Researcher: A phenylalanine on a strand of the target lies amid this site. The target is a six-bladed beta-propeller from a Bacteroidales bacterium, possibly one domain of a larger protein, and the binder is a nanobody, numbered sequentially along its chain.

Target: MFFLQFDVPHAVIISNDGLVYLCDRSHNRIQVFQKDGKFIFEEFIAKNTSGLGSTWDIDFSHDPGQKFIYVADGTNQCVWMLERENLKTIGKFGRIGRYAGEFIWVHSIAVDSDGNIYTGEVYTGKRAQKFLLKQDS

Starting nanobody: QVKLEESGGGLVQAGGSLRLSCAASGSTSNIFNVGWFRQAPGKEREFVADILLIINLEYYADSVKGRFTIYRDNYKNTVYLQMNSLKPEDTAVYYCNARKSHSENDYWGQGTQVTVSS

Co-folded model of the target and the binder:
Amino acid sequence: MFFLQFDVPHAVIISNDGLVYLCDRSHNRIQVFQKDGKFIFEEFIAKNTSGLGSTWDIDFSHDPGQKFIYVADGTNQCVWMLERENLKTIGKFGRIGRYAGEFIWVHSIAVDSDGNIYTGEVYTGKRAQKFLLKQDS
Amino acid sequence: QVKLEESGGGLVQAGGSLRLSCAASGSTSNIFNVGWFRQAPGKEREFVADILLIINLEYYADSVKGRFTIYRDNYKNTVYLQMNSLKPEDTAVYYCNARKSHSENDYWGQGTQVTVSS
């Protein structure tokens, strides 16, 4: 049985240019590798997040160059928007509040081919939110 | 320093429409998002709608989805909230909020009153 040395990564995705992005949720970071496993660099997202960590799920922007990354953060209850090139945080969005005695946990994120963003929440188990990318001509 | 000025509030009958405007001035070059919040008497301020200016991404509170539309006019440095099918529950002071890229600082307008009569 093989358990050790895997902190279970919360998410892994591969960019069109062949880089592997790994969410290491418990350490509040995204690590970038080549497909052969060579480590390239890492960056921290909300570095001081305690408990369950900040980097819960990840997806790319829909453009062919995948210029942006979206990171679902169940602990801080938001979506982080990053530049993919350097993983620097541009900002955060998402209307996620905490009510007395309840948690609303953004757990998952997906981007469709039109660039719309969808989030799923755990604990309540019943809400998907849609963030609409509006195309200008 | 960003200055936000709301306008377009007023009194309207249920089922009617209003368009709120949020005009931004000052150091506006790196605004990441502009959004609308509202506060009814005796209640906490709540989220209404937001638009990310870099990629034109928009999203809404469930209570206004399908009725309200947020959009921008880059030529006027202005973000609008089109409010259709208004209900008495929409009565509140509406506040514009902006946040710059790479910043935790929020900028708030003074608010504009919206009153929806039955």

Modeller: That is target F93, which the binder's CDR2 rests against. Every structure and binding outcome here is a computer prediction, not a measurement.

Researcher: Each mutant is compared with the parent, the best design so far. Up, down, or flat: how do L57F and Y59I in CDR2 affect predicted binding?

Modeller: Down, sharply. Binder L57 lies against target F93, I117 and F131 through L133, while Y59 touches F93 and F131 and hydrogen-bonds to the G94 backbone. The mutant has no reliable pose, perhaps because one mutation adds bulk and the other removes that bond.

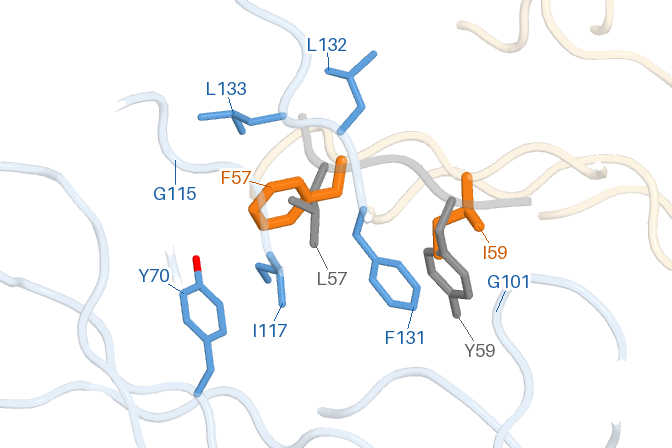
L57F and Y59I near target Y70, I117, F131 and L133, with old side chains gray, new ones orange and target residues blue. The close-ups each come from a single predicted structure, whose polar contacts are dashed; a bond that most other predictions lack is treated as absent in the text.

Researcher: What's the predicted outcome of R99Q, S101M and H102Y in CDR3?

Modeller: No meaningful shift. Q99 removes a positive charge near target K92, M101 packs against I90, and Y102 trades a hydrogen bond to the T89 backbone for one to E83. Possibly offsetting this, binder N56 loses its bond to target D136, and L57 leaves F93. The parent stays.

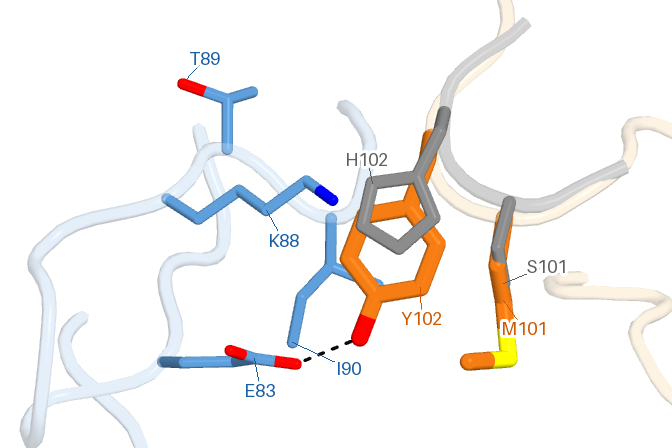
H102Y and S101M with target E83, K88, T89 and I90.

Researcher: Up, down, or flat: predicted binding after L57V and Y59F?

Modeller: Far down, with no dependable placement. Valine shortens the side chain reaching target I117, and phenylalanine lacks the hydroxyl that presumably bonds to G94. Either could be responsible.

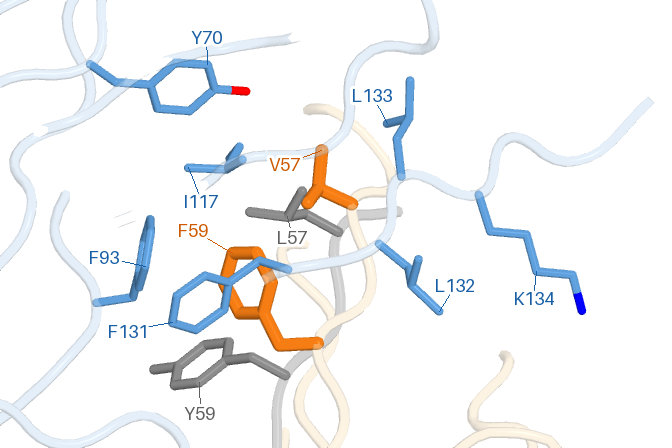
L57V and Y59F with target F93, I117, F131 and L133.

Researcher: Does the mutant with L52I and L57E gain or lose predicted affinity?

Modeller: It loses heavily, and its pose is uncertain. Binder L52 touches target F93, and isoleucine keeps it hydrophobic. I suspect glutamate more, since it brings a charge to the nonpolar patch under L57.

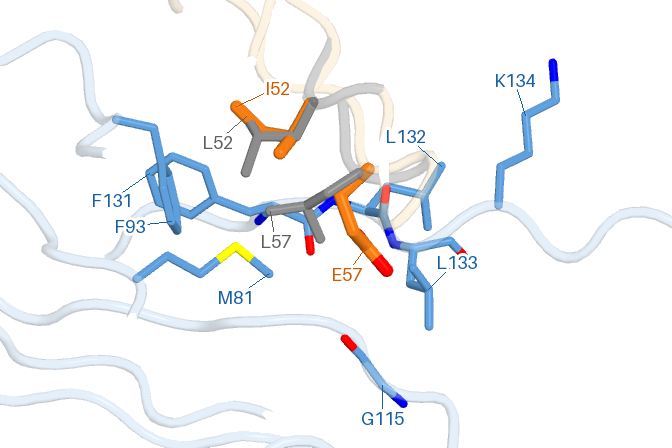
L57E and L52I overlaid on the parent's pose, near target F93, F131 and L133.

Researcher: How do D50L and I55E in CDR2 affect predicted binding: up, down, or flat?

Modeller: Steeply down, with no trustworthy pose. Binder I55 sits against target F68, Y70, M81 and L133, likely poor company for a carboxylate. D50 has no consistent target contact, though replacing it could disturb the nanobody itself.

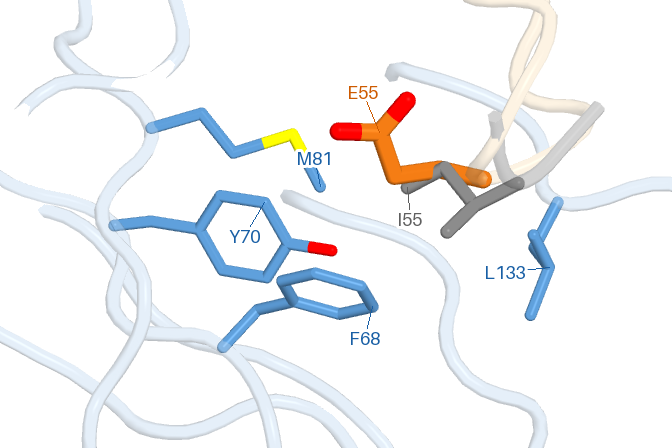
I55E overlaid on the parent's pose, with target F68, Y70, M81 and L133.

Researcher: What outcome is predicted for I55V, R99Q and H102Y?

Modeller: An improvement, and this becomes the parent. The smaller V55 keeps target F68 and M81 but releases Y70 and L133. Q99 again removes the like charge beside K92. Y102 bonds to E83, packs along K88 to I90 and keeps the backbone bond to I90. The same CDR3 pair was neutral alongside S101M, so context seems to matter.

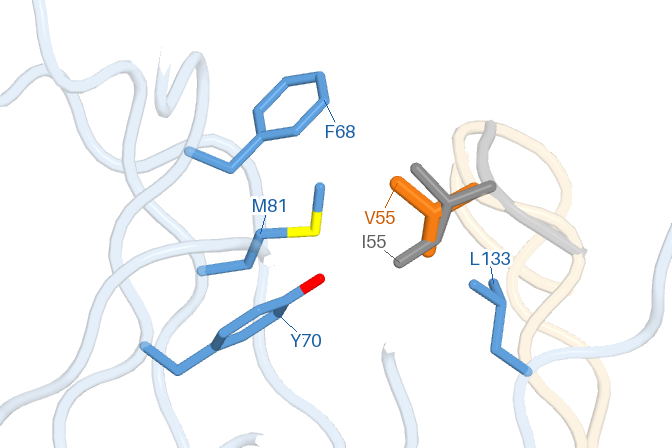
I55V with target F68, Y70, M81 and L133.

Researcher: Up, down, or flat for predicted binding after N33H in CDR1, with S101N and D106G in CDR3?

Modeller: Down by a lot, without a settled pose. Binder N33 only grazes target K92, S101 grazes I90, and D106 has no regular partner, so the contacts don't explain it.

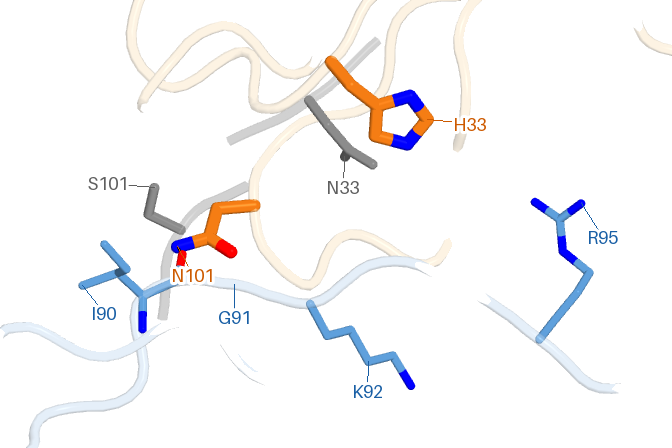
S101N and N33H with target I90, G91, K92 and R95.

Researcher: Is affinity expected to rise or fall with L52R, L57F and Y102E?

Modeller: It falls sharply, and no convincing complex emerges. Arginine puts a charge beside target F93, phenylalanine may crowd the space by I117 and F131, and glutamate replaces a hydrogen-bond donor to E83 with a like charge.

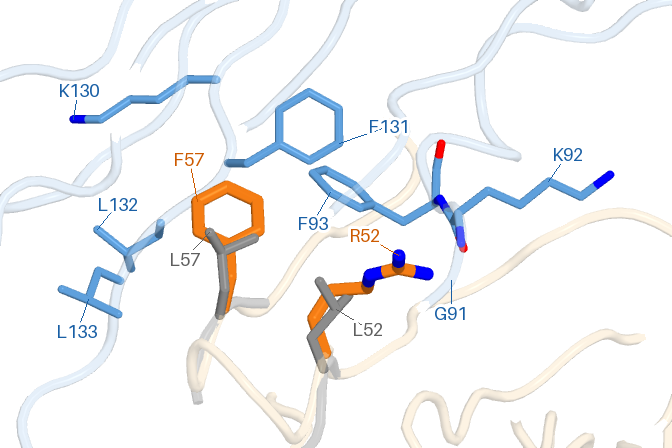
L57F and L52R overlaid on the parent's pose, near target K92, F93 and F131.

Researcher: Up, down, or flat: what do L57R and Y102K do to predicted binding?

Modeller: Far down, with the placement unresolved. Lysine could in principle pair with target E83, but it gives up the ring lying along K88 to I90. Arginine meanwhile brings charge to L57's hydrophobic contacts.

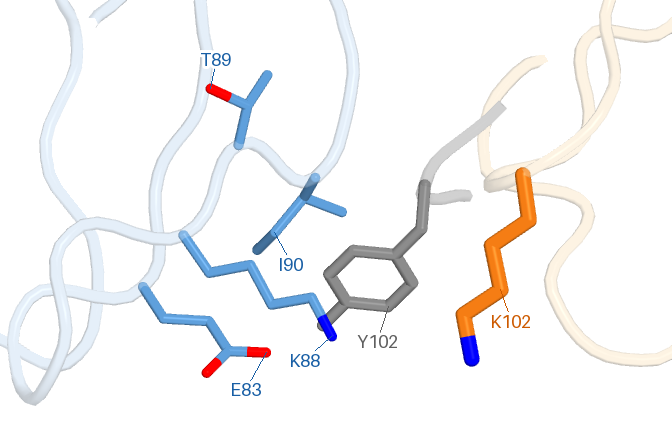
Y102K overlaid on the parent's pose, with target E83, K88, T89 and I90.

Researcher: What's the predicted result of K100I and S101M in CDR3?

Modeller: An improvement, so both carry forward. Methionine packs against target I90, which serine only brushes, and binder Q99 gains a hydrogen bond to the K92 backbone. I100, like the lysine, hardly meets I90. Added hydrophobic contact may help, but S101M also appeared in the neutral mutant and can't take sole credit.

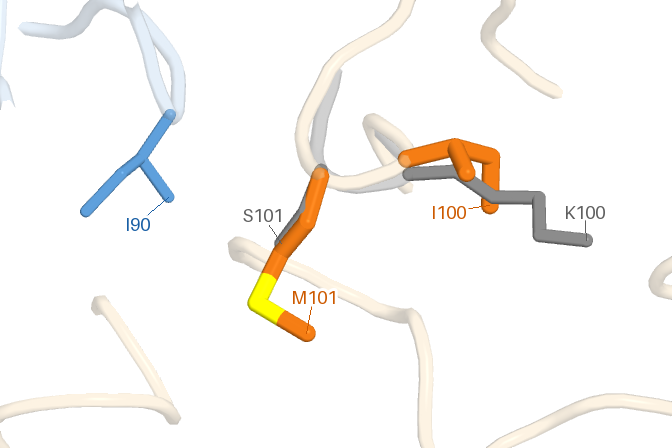
S101M and K100I beside target I90.

Researcher: Up, down, or flat: predicted binding with Y59F and Y102L?

Modeller: Strongly down, with no firm pose. The parent's tyrosines hydrogen-bond to the target's G94 backbone and to E83. Neither replacement has a hydroxyl, so hydrophobic packing alone may be insufficient.

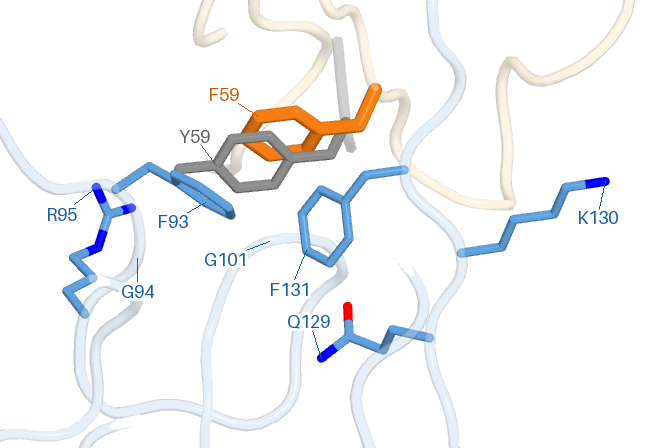
Y59F with target F93, G94, R95 and F131.

Researcher: Do L52I and D106E gain or lose predicted affinity?

Modeller: They gain, giving a new parent. I52 keeps leucine's contact with target F93. E106 forms a salt bridge with target R95, plausibly because it reaches farther than aspartate, and binder N97 gains a hydrogen bond to R95 too. L52I being tolerated here also points to L57E in the earlier loss.

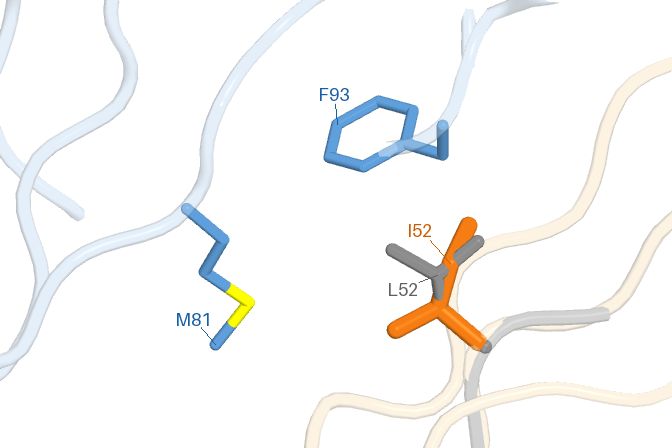
L52I with target M81 and F93.

Researcher: How do F32I and N33S in CDR1 move predicted binding: up, down, or flat?

Modeller: Well down. Binder F32 spans target M81 and I90 through F93, whereas isoleucine holds only I90. S33 loses the faint touch on K92. Binder I52 picks up M81, but V55 loses it, and D62 loses its salt bridge to target R127. The missing ring is the likelier cause.

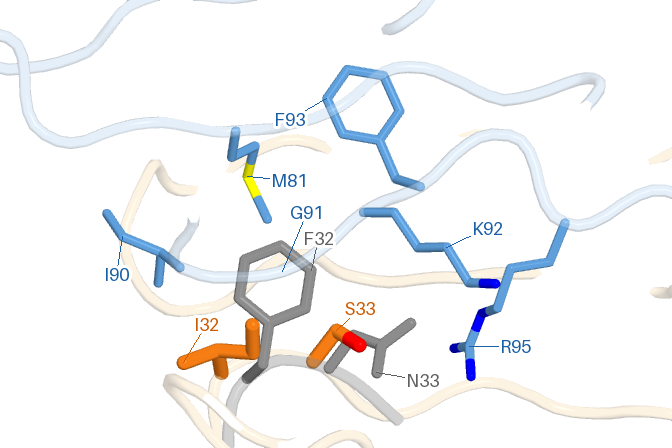
F32I and N33S with target M81, I90, K92 and F93.

Researcher: What's the computed outcome of Y59F, I100M and Y102F?

Modeller: A large reduction. Both rings still pack, F59 against target F93 and F131, and F102 against E83, T89 and I90. But the hydrogen bonds to G94 and E83 vanish, as do their contacts with I96 and K88. M100 remains peripheral. This suggests the hydroxyls matter, without separating them.

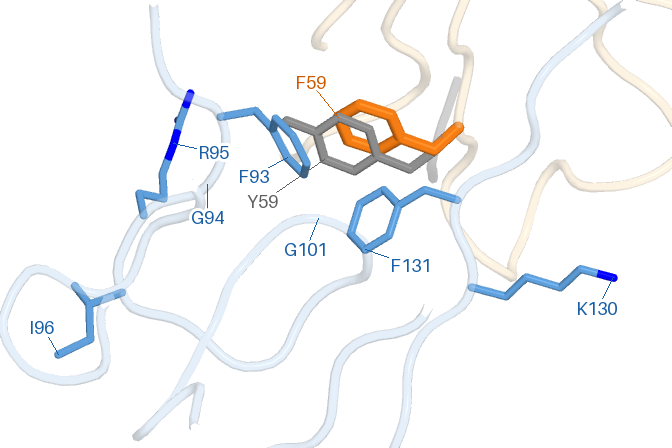
Y59F with target F93, G94, I96 and F131.

Researcher: Up, down, or flat: predicted binding after N33Y, I52F and Y102L?

Modeller: Down severely, with no credible pose. Larger rings arrive beside target K92 and F93, where they may not fit, and leucine cannot make tyrosine's bond to E83.

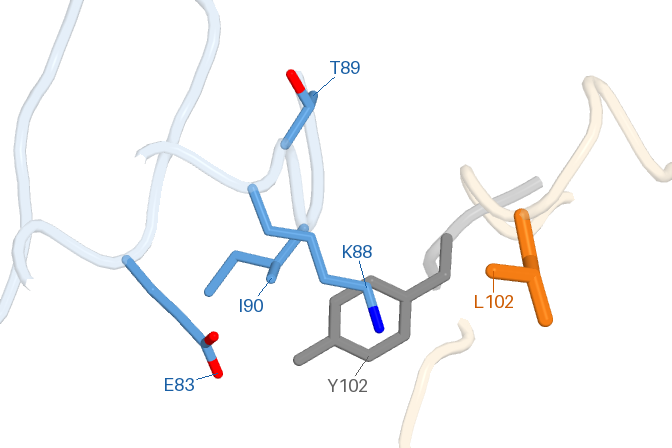
Y102L with target E83, K88, T89 and I90.

Researcher: Is the mutant with D50S, I52F and L57F expected to gain or lose affinity?

Modeller: It loses greatly and has no well-defined pose. In this parent, D50 skims target F93, I52 packs against it, and L57 meets Y70, I117 and L133. The added rings may overfill this part of the interface.

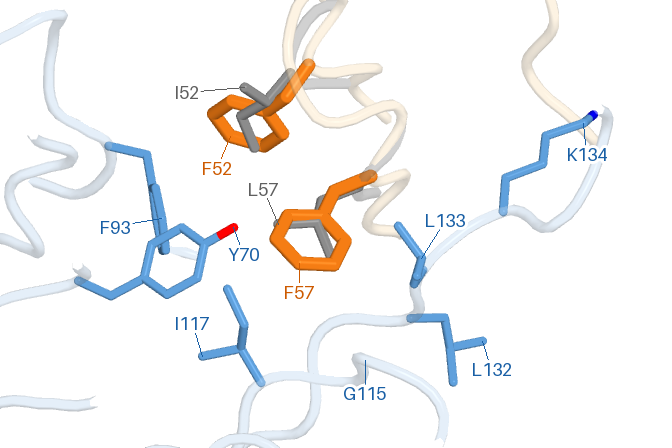
L57F and I52F with target Y70, F93, I117 and L133.

Researcher: Which design comes out best?

Modeller: The one carrying L52I, I55V, R99Q, K100I, S101M, H102Y and D106E. Its modelled interface is confident, and its predicted binding is far better than the start's.

Final nanobody: QVKLEESGGGLVQAGGSLRLSCAASGSTSNIFNVGWFRQAPGKEREFVADIILIVNLEYYADSVKGRFTIYRDNYKNTVYLQMNSLKPEDTAVYYCNAQIMYSENEYWGQGTQVTVSS

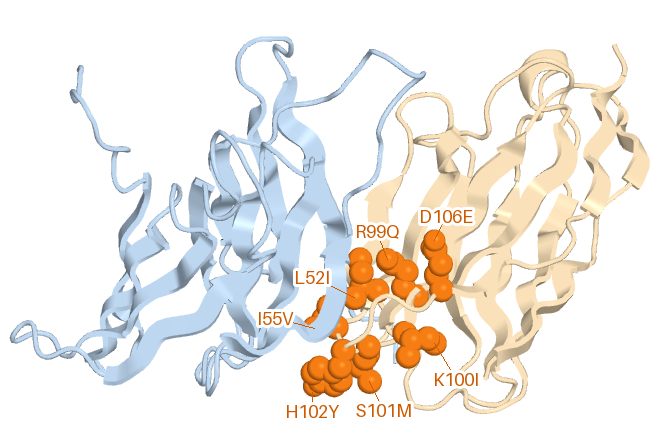
The final complex, with the target pale blue, the binder pale orange and side chains that differ from the start as orange spheres.

Researcher: What does this target want from a binder?

Modeller: The predictions favor a hydrophobic center with well-placed polar partners around it. On the binder, that means an aromatic F32 across target M81 and I90 to F93, with aliphatic residues at 52, 55 and 57. Every mutant replacing L57, whether with something smaller, larger or charged, fares far worse. Binder N56 and E58 pair their backbones with target K134 and L132, and D62 pairs with R127.

They also favor tyrosines at binder 59 and 102, bonding to target G94 and E83. In CDR3, the best design has neutral Q99 beside target K92, hydrophobic M101 against I90, and E106 reaching R95.

They disfavor charges or extra rings in CDR2's hydrophobic contacts, shrinking F32, and losing the tyrosine hydroxyls. Since every mutant combines mutations, each of these preferences remains an inference.